Biochemist: The target is an archaeal Roadblock/LAMTOR2 domain-containing protein.

Target sequence: MEDDMMEGKLTLRDMLKKVLMDLNATGEVYASAIVSRNGLLMACEMPSDIDSRTFAAMTATMVGAAETAFSELKKGVAERVIVEGREAKIIAMGAGKKALLVTMSDPRANLGLILLEMEKASEKIRKLLGR

Starting binder: SDEGIFKYLKHLQGMAQNVKDGIDEADEEEKQNMIAVGEVLQKVLAMMEKHLNLNDKNKKLVKKIQKLVKKNLKKLYS

Predicted structure:
């Protein structure tokens, strides 16, 4: 599955990390991660005080629950999960069939801009993963 | 609904099975990821047992996944 890296020592993880760095550089999110649907962290760009591996596992369970709920209610495919609290906003969406893109942002960050940038990042991730 | 809970439990089972399938070939960084998955699954399953009225089929599946997660973690912690 994994494509050969053509840029010397650049790995798939490095390329995925670059997508996250570019996403965070827009200034609307302060943490981002690419997570397998099985809860394994594939790449992240986040503050060191966040337990990225636990965040990845929790994201996978959360999205799984949301997708199950939409299927059970016969409302089609859940496109994204948005969780808003007083201290943060968490947004997760699919990035191909095997991966999820998840971000954390200030609760007052521009949701529309975040979603636009996440869709762009998700497409890049999908292409890198071959899907 | 009981069917919705079942489908969700199958997703959790898949997460645990994915760890089991990969432990023997995992490097140290991958093992730390797998530990996090196992520990989160334990918390989610415990919360489901405590707060949901599970039918017999779903109770059995919860126990099965818990056993798999426990075995995975025992191997990963060693």
């Amino acid at each position: 599955m994994e494509d050969d890296m053509m840029e010397g020592k650049l790995t798939l993880r490095d390329m995925l990390k670059k997508v996250l760095m570019d996403l965070n550089a827009t200034g609307e999110v302060y943490a981002s991660a690419i997570v397998s649907r099985n809860g394994l962290l594939m790449a992240c760009e986040m503050p060191s005080d966040i337990d990225s591996r636990t965040f990845a596992a929790m994201t996978a369970t959360m999205v799984g629950a949301a997708e199950t709920a939409f299927s059970e209610l016969k409302k089609g495919v859940a496109e994204r999960v948005i969780v808003e609290g007083r201290e943060a906003k968490i947004i997760a969406m699919g990035a191909g069939k095997k991966a999820l893109l998840v971000t954390m942002s200030d609760p007052r960050a521009n949701l529309g801009l975040i979603l636009l940038e996440m869709e762009k990042a998700s497409e890049k991730i999908r292409k890198l993963l071959g899907r | 609904s009981d069917e919705g809970i079942f489908k969700y439990l199958k997703h959790l089972q898949g997460m645990a099975q994915n760890v089991k399938d990969g432990i023997d070939e995992a490097d140290e960084e991958e093992k730390q990821n797998m530990i996090a998955v196992g520990e989160v699954l334990q918390k989610v399953l415990a919360m489901m047992e405590k707060h949901l009225n599970l039918n017999d089929k779903n109770k059995k599946l919860v126990k099965k996944i818990q056993k798999l997660v426990k075995k995975n973690l025992k191997k990963l912690y060693s």

Structural biologist: All structures and binding outcomes here are computed predictions, not laboratory measurements.

Biochemist: What do G4R and M15I do in the binder's first helix?

Structural biologist: Gly4's backbone hydrogen-bonds to target Glu72, while Met15 rests against target Asn38, Ala60 and Thr61. The pair is predicted to diminish binding greatly. No reliable pose emerges to explain why, and the starting design remains our reference.

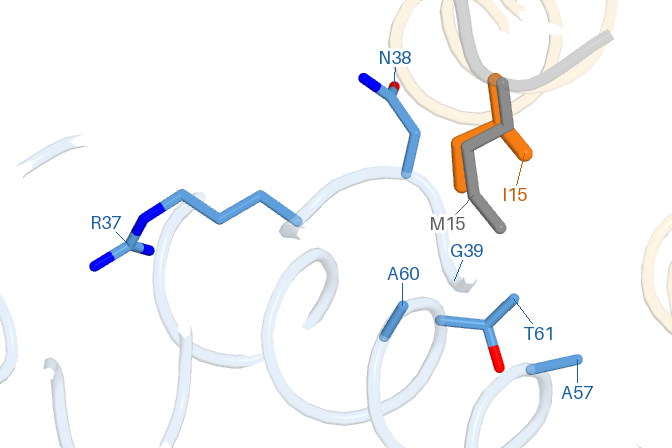
M15I is shown near target Asn38, Ala60 and Thr61, with the old side chain gray, the new orange and the target blue. The close-ups each come from a single predicted structure, whose polar contacts are dashed; the text goes by what most predictions agree on, which may be fewer bonds.

Biochemist: And E29S with A36Q, in the second helix?

Structural biologist: Glu29 forms a salt bridge with target Arg13, and Ala36 lies against target Arg53. These edits are predicted to diminish binding. The pose is uncertain, but lost charge or added bulk could be responsible.

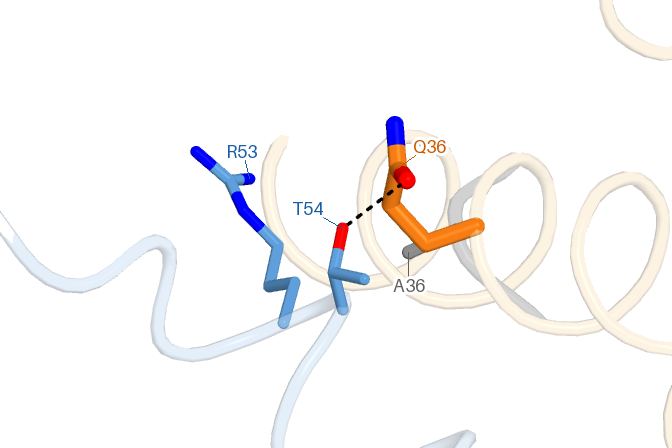
A36Q is shown with target Arg53 and Thr54.

Biochemist: What about V40F alone?

Structural biologist: Val40, further along that helix, meets target Thr54, Ala57 and Met58. Phenylalanine is predicted to diminish binding. There is no dependable pose, though the ring may be too large for this patch.

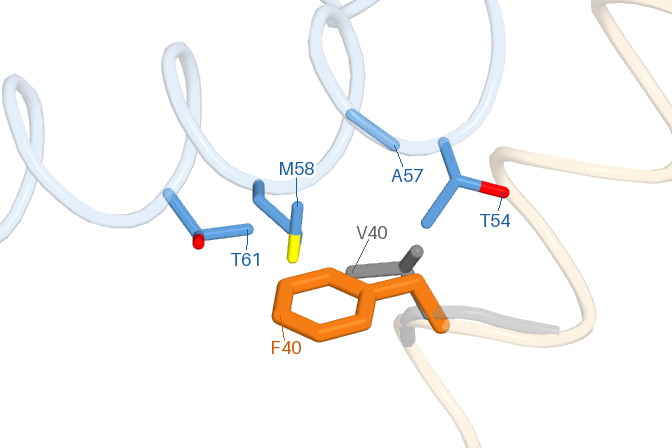
V40F appears beside target Thr54, Ala57 and Met58.

Biochemist: And N33S, also in the second helix?

Structural biologist: Asn33 leans on target Arg53 and hydrogen-bonds to it. Serine is predicted to boost binding, making this candidate the reference. It keeps the Arg53 packing and hydrogen-bonds to the backbone of target Leu41, so a shorter polar group may fit more comfortably.

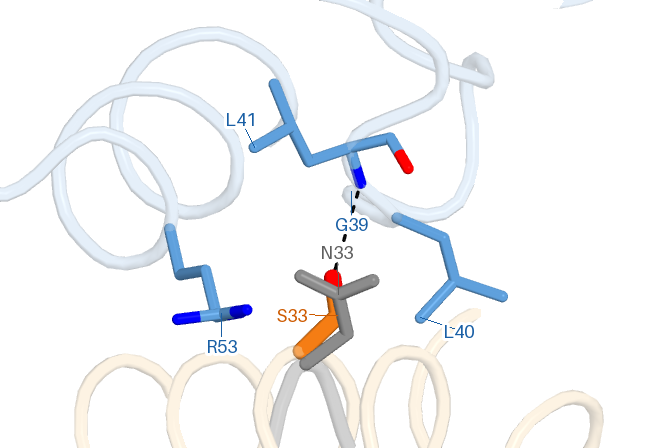
N33S is drawn with target Leu41 and Arg53.

Biochemist: Suppose S33N comes with Y77R.

Structural biologist: Ser33 engages target Leu41 and Arg53; Tyr77, in the third helix, has no lasting contact. Together the edits are predicted to diminish binding. Asparagine also bonds to Leu41 here and Arg77 stays unengaged, so the contacts leave this unexplained.

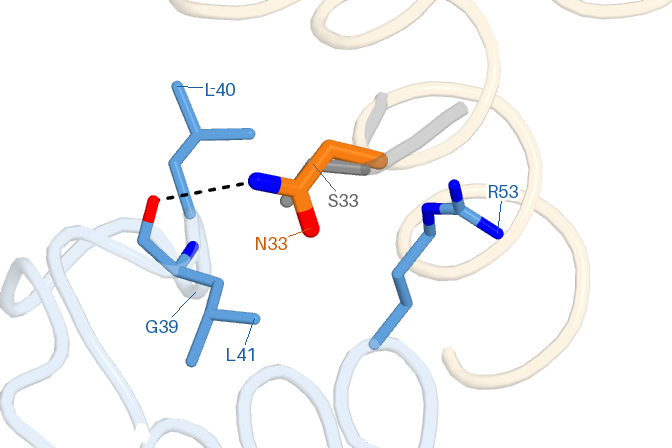
S33N appears near target Leu41 and Arg53.

Biochemist: How do G4H, Y8M and S33F fare?

Structural biologist: Gly4 grazes target Thr68 and Glu72, and Ser33 bonds to target Leu41. First-helix Tyr8 covers target Gly64 and Ala65 and hydrogen-bonds to Thr61's backbone. This candidate is predicted to diminish binding severely. Its placement is unresolved, but losing both hydroxyls may matter.

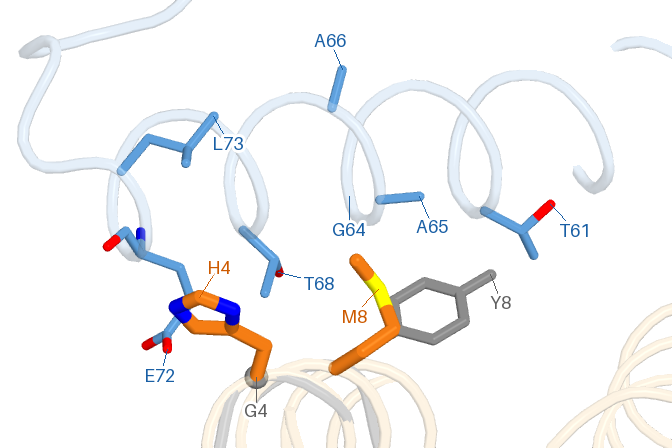
Y8M and G4H are laid onto the earlier design's pose near target Thr61, Gly64 and Glu72.

Biochemist: What of M15I with S33M?

Structural biologist: Met15 contacts target Asn38, Ala60 and Thr61, and Ser33 meets target Leu41 and Arg53. The combination is predicted to diminish binding sharply, with no trustworthy pose. Branched isoleucine may lack methionine's reach, while Met33 cannot replace serine's hydroxyl.

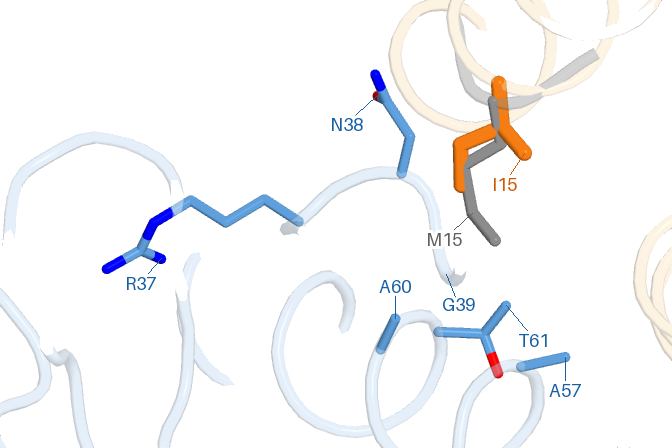
M15I is shown among target Asn38, Ala60 and Thr61.

Biochemist: And H11F with E30M?

Structural biologist: First-helix His11 hydrogen-bonds to target Ala60's backbone and touches Gly64; second-helix Glu30 has no regular partner. The edits are predicted to boost binding, and both enter the reference. Phe11 covers target Ala60 and Gly64, and Met30 reaches target Leu40, although binder Met15 leaves Ala60. Added nonpolar packing plausibly outweighs the lost hydrogen bond.

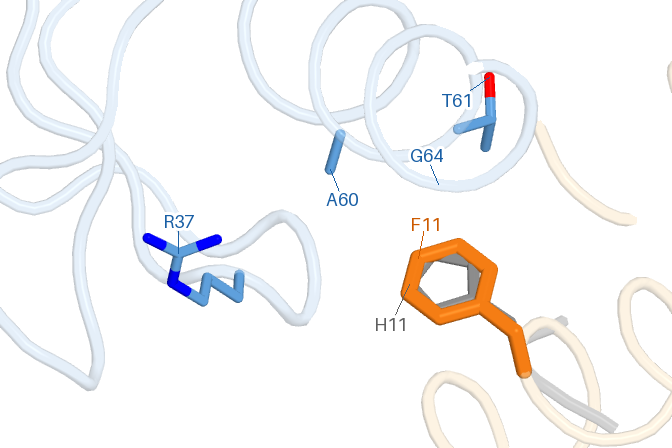
H11F appears with target Ala60 and Gly64.

Biochemist: What happens with E3Q and E29D?

Structural biologist: First-helix Glu3 brushes target Glu72, and Glu29 pairs with target Arg13. This candidate is predicted to boost binding and becomes the reference. Gln3 remains peripheral, while Asp29 bridges target Arg13 and Arg53. The shorter acid may sit better between the arginines, though reduced repulsion from Glu72 could contribute.

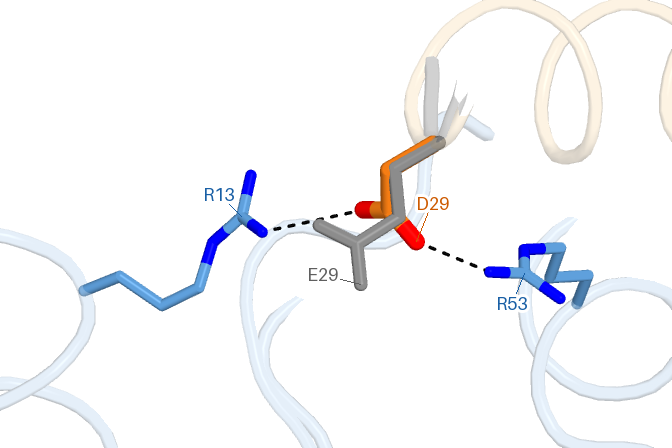
E29D is drawn with target Arg13 and Arg53.

Biochemist: How about M15Y and V40W?

Structural biologist: Met15 lies against target Asn38 and Thr61, and Val40 against target Ala57 and Met58. The aromatics are predicted to diminish binding greatly. No convincing pose results; either ring might crowd the interface.

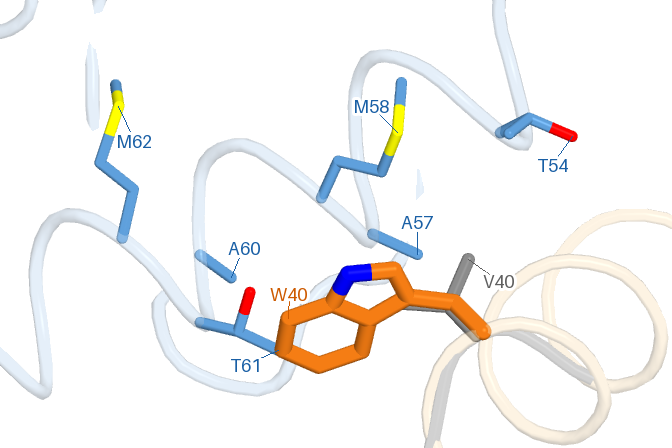
V40W is laid onto the earlier design's pose beside target Ala57 and Met58.

Biochemist: And Y8I with F11V?

Structural biologist: Tyr8 bonds to target Thr61, and with Phe11 covers target Ala60, Gly64 and Ala65. Replacing both is predicted to diminish binding. Ile8 meets target Thr68 instead, and Val11 only skims Gly64 and Thr68. The target's small residues probably leave a surface that broad rings cover better.

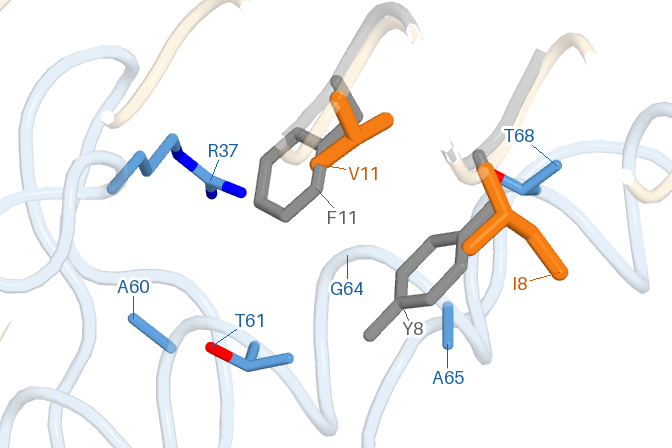
Y8I and F11V appear near target Ala60, Gly64 and Thr68.

Biochemist: What does Y77R do alone?

Structural biologist: Tyr77 has no persistent target contact. The edit is predicted to leave binding about unchanged, so the reference stands. Arg77 is equally unengaged, suggesting that S33N caused the earlier pair's setback.

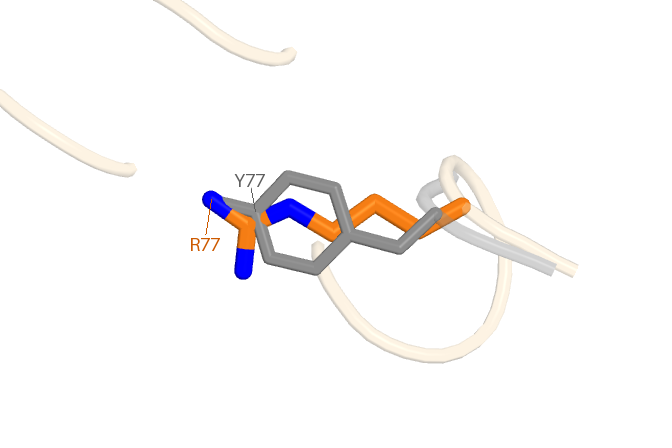
Y77R is shown with no target residue close enough to draw.

Biochemist: What about S1H, I23M and K43M?

Structural biologist: Ser1, at the binder's tip, grazes target Glu72; first-helix Ile23 and second-helix Lys43 lack stable contacts. The trio is predicted to boost binding and joins the reference. His1 and Met23 have no consistent partner, and Met43 merely brushes target Met58, so the contacts offer little explanation.

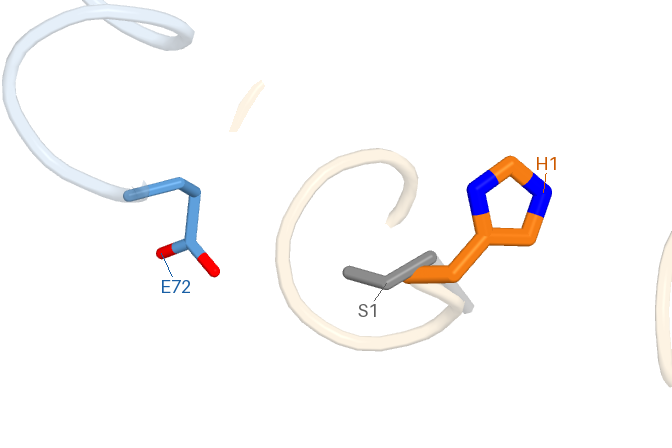
S1H is drawn with target Glu72.

Biochemist: And L12A with D29E?

Structural biologist: First-helix Leu12 lightly touches target Thr61, while Asp29 bridges target Arg13 and Arg53. These edits are predicted to diminish binding. Glu29 keeps only Arg13, Ala12 loses contact, and binder Phe11 leaves target Ala60. This fits a preference for aspartate without isolating it.

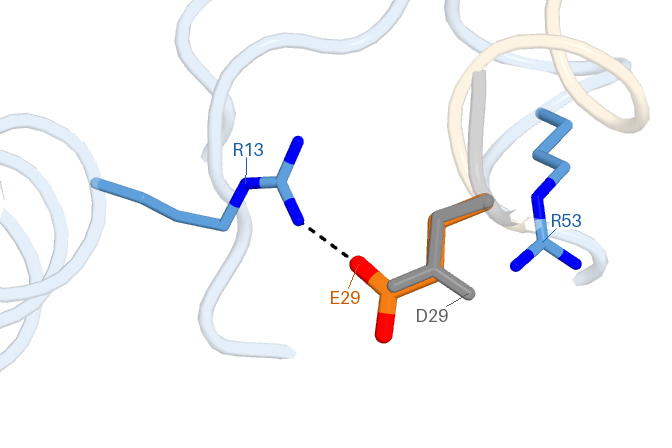
D29E appears beside target Arg13 and Arg53.

Biochemist: What comes of G4Y, S33D and M43V?

Structural biologist: Gly4 skims target Thr68 and Glu72, Ser33 bonds to target Leu41, and Met43 brushes target Met58. Together they are predicted to diminish binding steeply when so replaced. Tyr4 reaches target Glu72 and Leu73, and Asp33 gains a salt bridge to target Arg53. However, the Leu41 bond disappears, Val43 disengages, and binder Met34 loses target Leu40. The new contacts apparently cannot compensate.

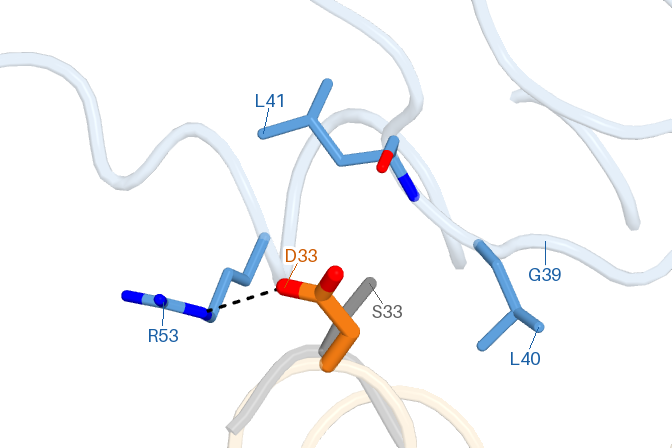
S33D is shown with target Leu40, Leu41 and Arg53.

Biochemist: And D27A with L41F?

Structural biologist: Binder Asp27, in a loop, has no steady partner; the binder's own Leu41, in the second helix, grazes target Thr61. This pair is predicted to diminish binding greatly. Phe41 presses on Thr61, and binder Tyr8 and Ser33 gain target Thr68 and Leu40, respectively. Yet binder Phe11, Met15 and Asp29 lose target Ala60, Thr61 and Arg53, respectively, suggesting an unfavorable shift across the interface.

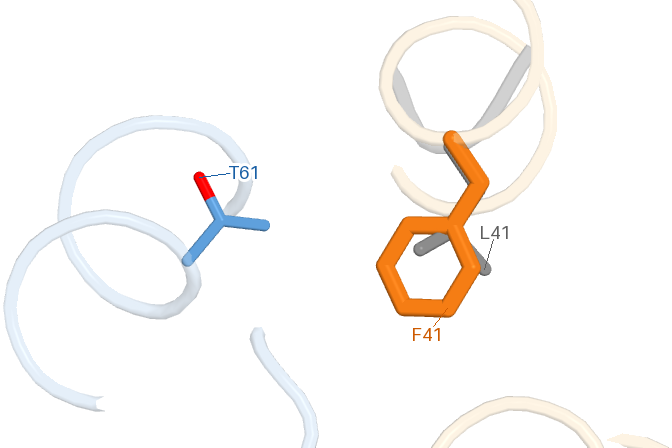
L41F appears next to target Thr61.

Biochemist: How do A36G and V44I fare?

Structural biologist: In the second helix, Ala36 meets target Arg53 and Val44 meets target Thr61. The candidate is predicted to diminish binding. Gly36 only grazes target Ala57, and Ile44 scarcely reaches Thr61. Glycine may loosen the helix, or isoleucine may fit poorly.

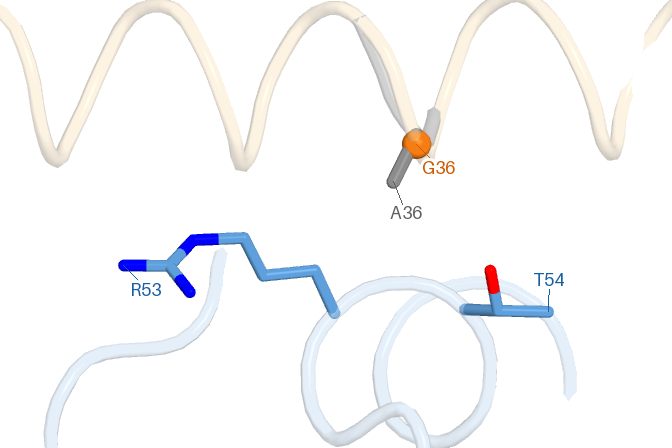
A36G is drawn near target Arg53 and Thr54.

Biochemist: What about M30N with V40Y?

Structural biologist: Met30 contacts target Leu40, and binder Val40 contacts target Ala57 and Met58. Changing both is predicted to diminish binding severely. Tyr40 adds target Thr61, but binder Val44 loses it, Phe11 leaves target Ala60, and Asn30 disengages. Crowding and lost nonpolar packing are both plausible causes.

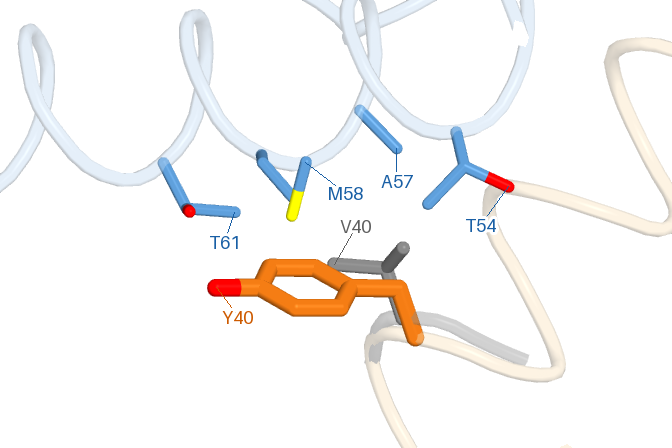
V40Y is shown with target Ala57, Met58 and Thr61.

Biochemist: And K7W, F11H and M30D?

Structural biologist: First-helix Lys7 forms a salt bridge with target Glu72, Phe11 covers target Ala60 and Gly64, and Met30 meets target Leu40. These edits are predicted to diminish binding. His11 bonds to Ala60's backbone and binder Met15 regains Ala60, but Trp7 only skims target Thr68 and Glu72, and Asp30 loses contact. The missing charge pair and nonpolar packing probably outweigh those gains.

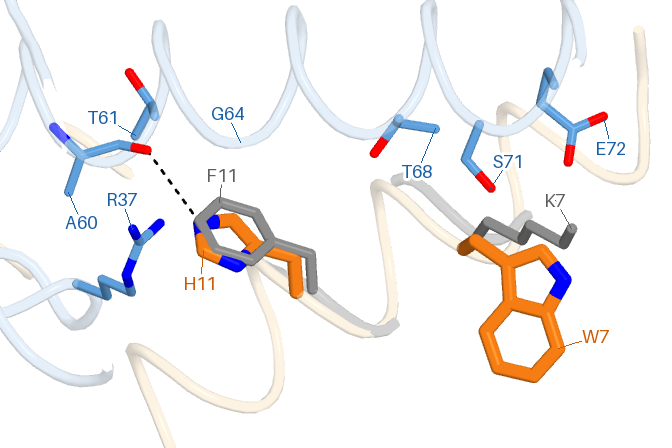
F11H and K7W appear near target Ala60, Gly64 and Glu72.

Biochemist: Which design comes out best overall?

Structural biologist: The reference carrying S1H, E3Q, H11F, I23M, E29D, E30M, N33S and K43M. Together these are predicted to boost binding greatly over the start, with a confidently modelled interface.

Final binder: HDQGIFKYLKFLQGMAQNVKDGMDEADEDMKQSMIAVGEVLQMVLAMMEKHLNLNDKNKKLVKKIQKLVKKNLKKLYS

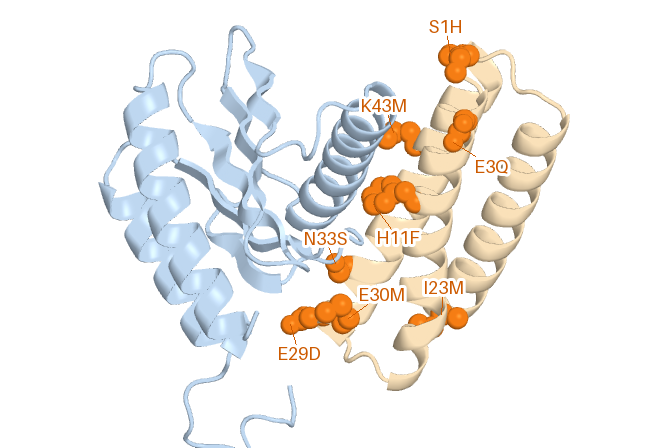
The final complex shows the target in pale blue and the binder in pale orange, with side chains that differ from the start as orange spheres.

Biochemist: So what does this target want from a binder?

Structural biologist: On the first helix, the predictions favor aromatic Tyr8 and Phe11 over the target's Ala60 to Ala65 stretch, flexible Met15 against target Asn38 and Thr61, and positive Lys7 beside target Glu72. On the second, they favor a short acid at 29 for target Arg13 and Arg53, serine at 33 for target Leu41's backbone, and nonpolar Met30 and Met34 on target Leu40. Compact Ala36, Val37, Val40 and Val44 complete that binder face.

Many of these preferences rest on combined edits, with serine over asparagine at 33 and valine over phenylalanine at 40 the best isolated. The predictions argue against large rings at binder positions 40 and 41, bulky replacements for Gly4 or Ser33, and gaining a new contact at the expense of established ones.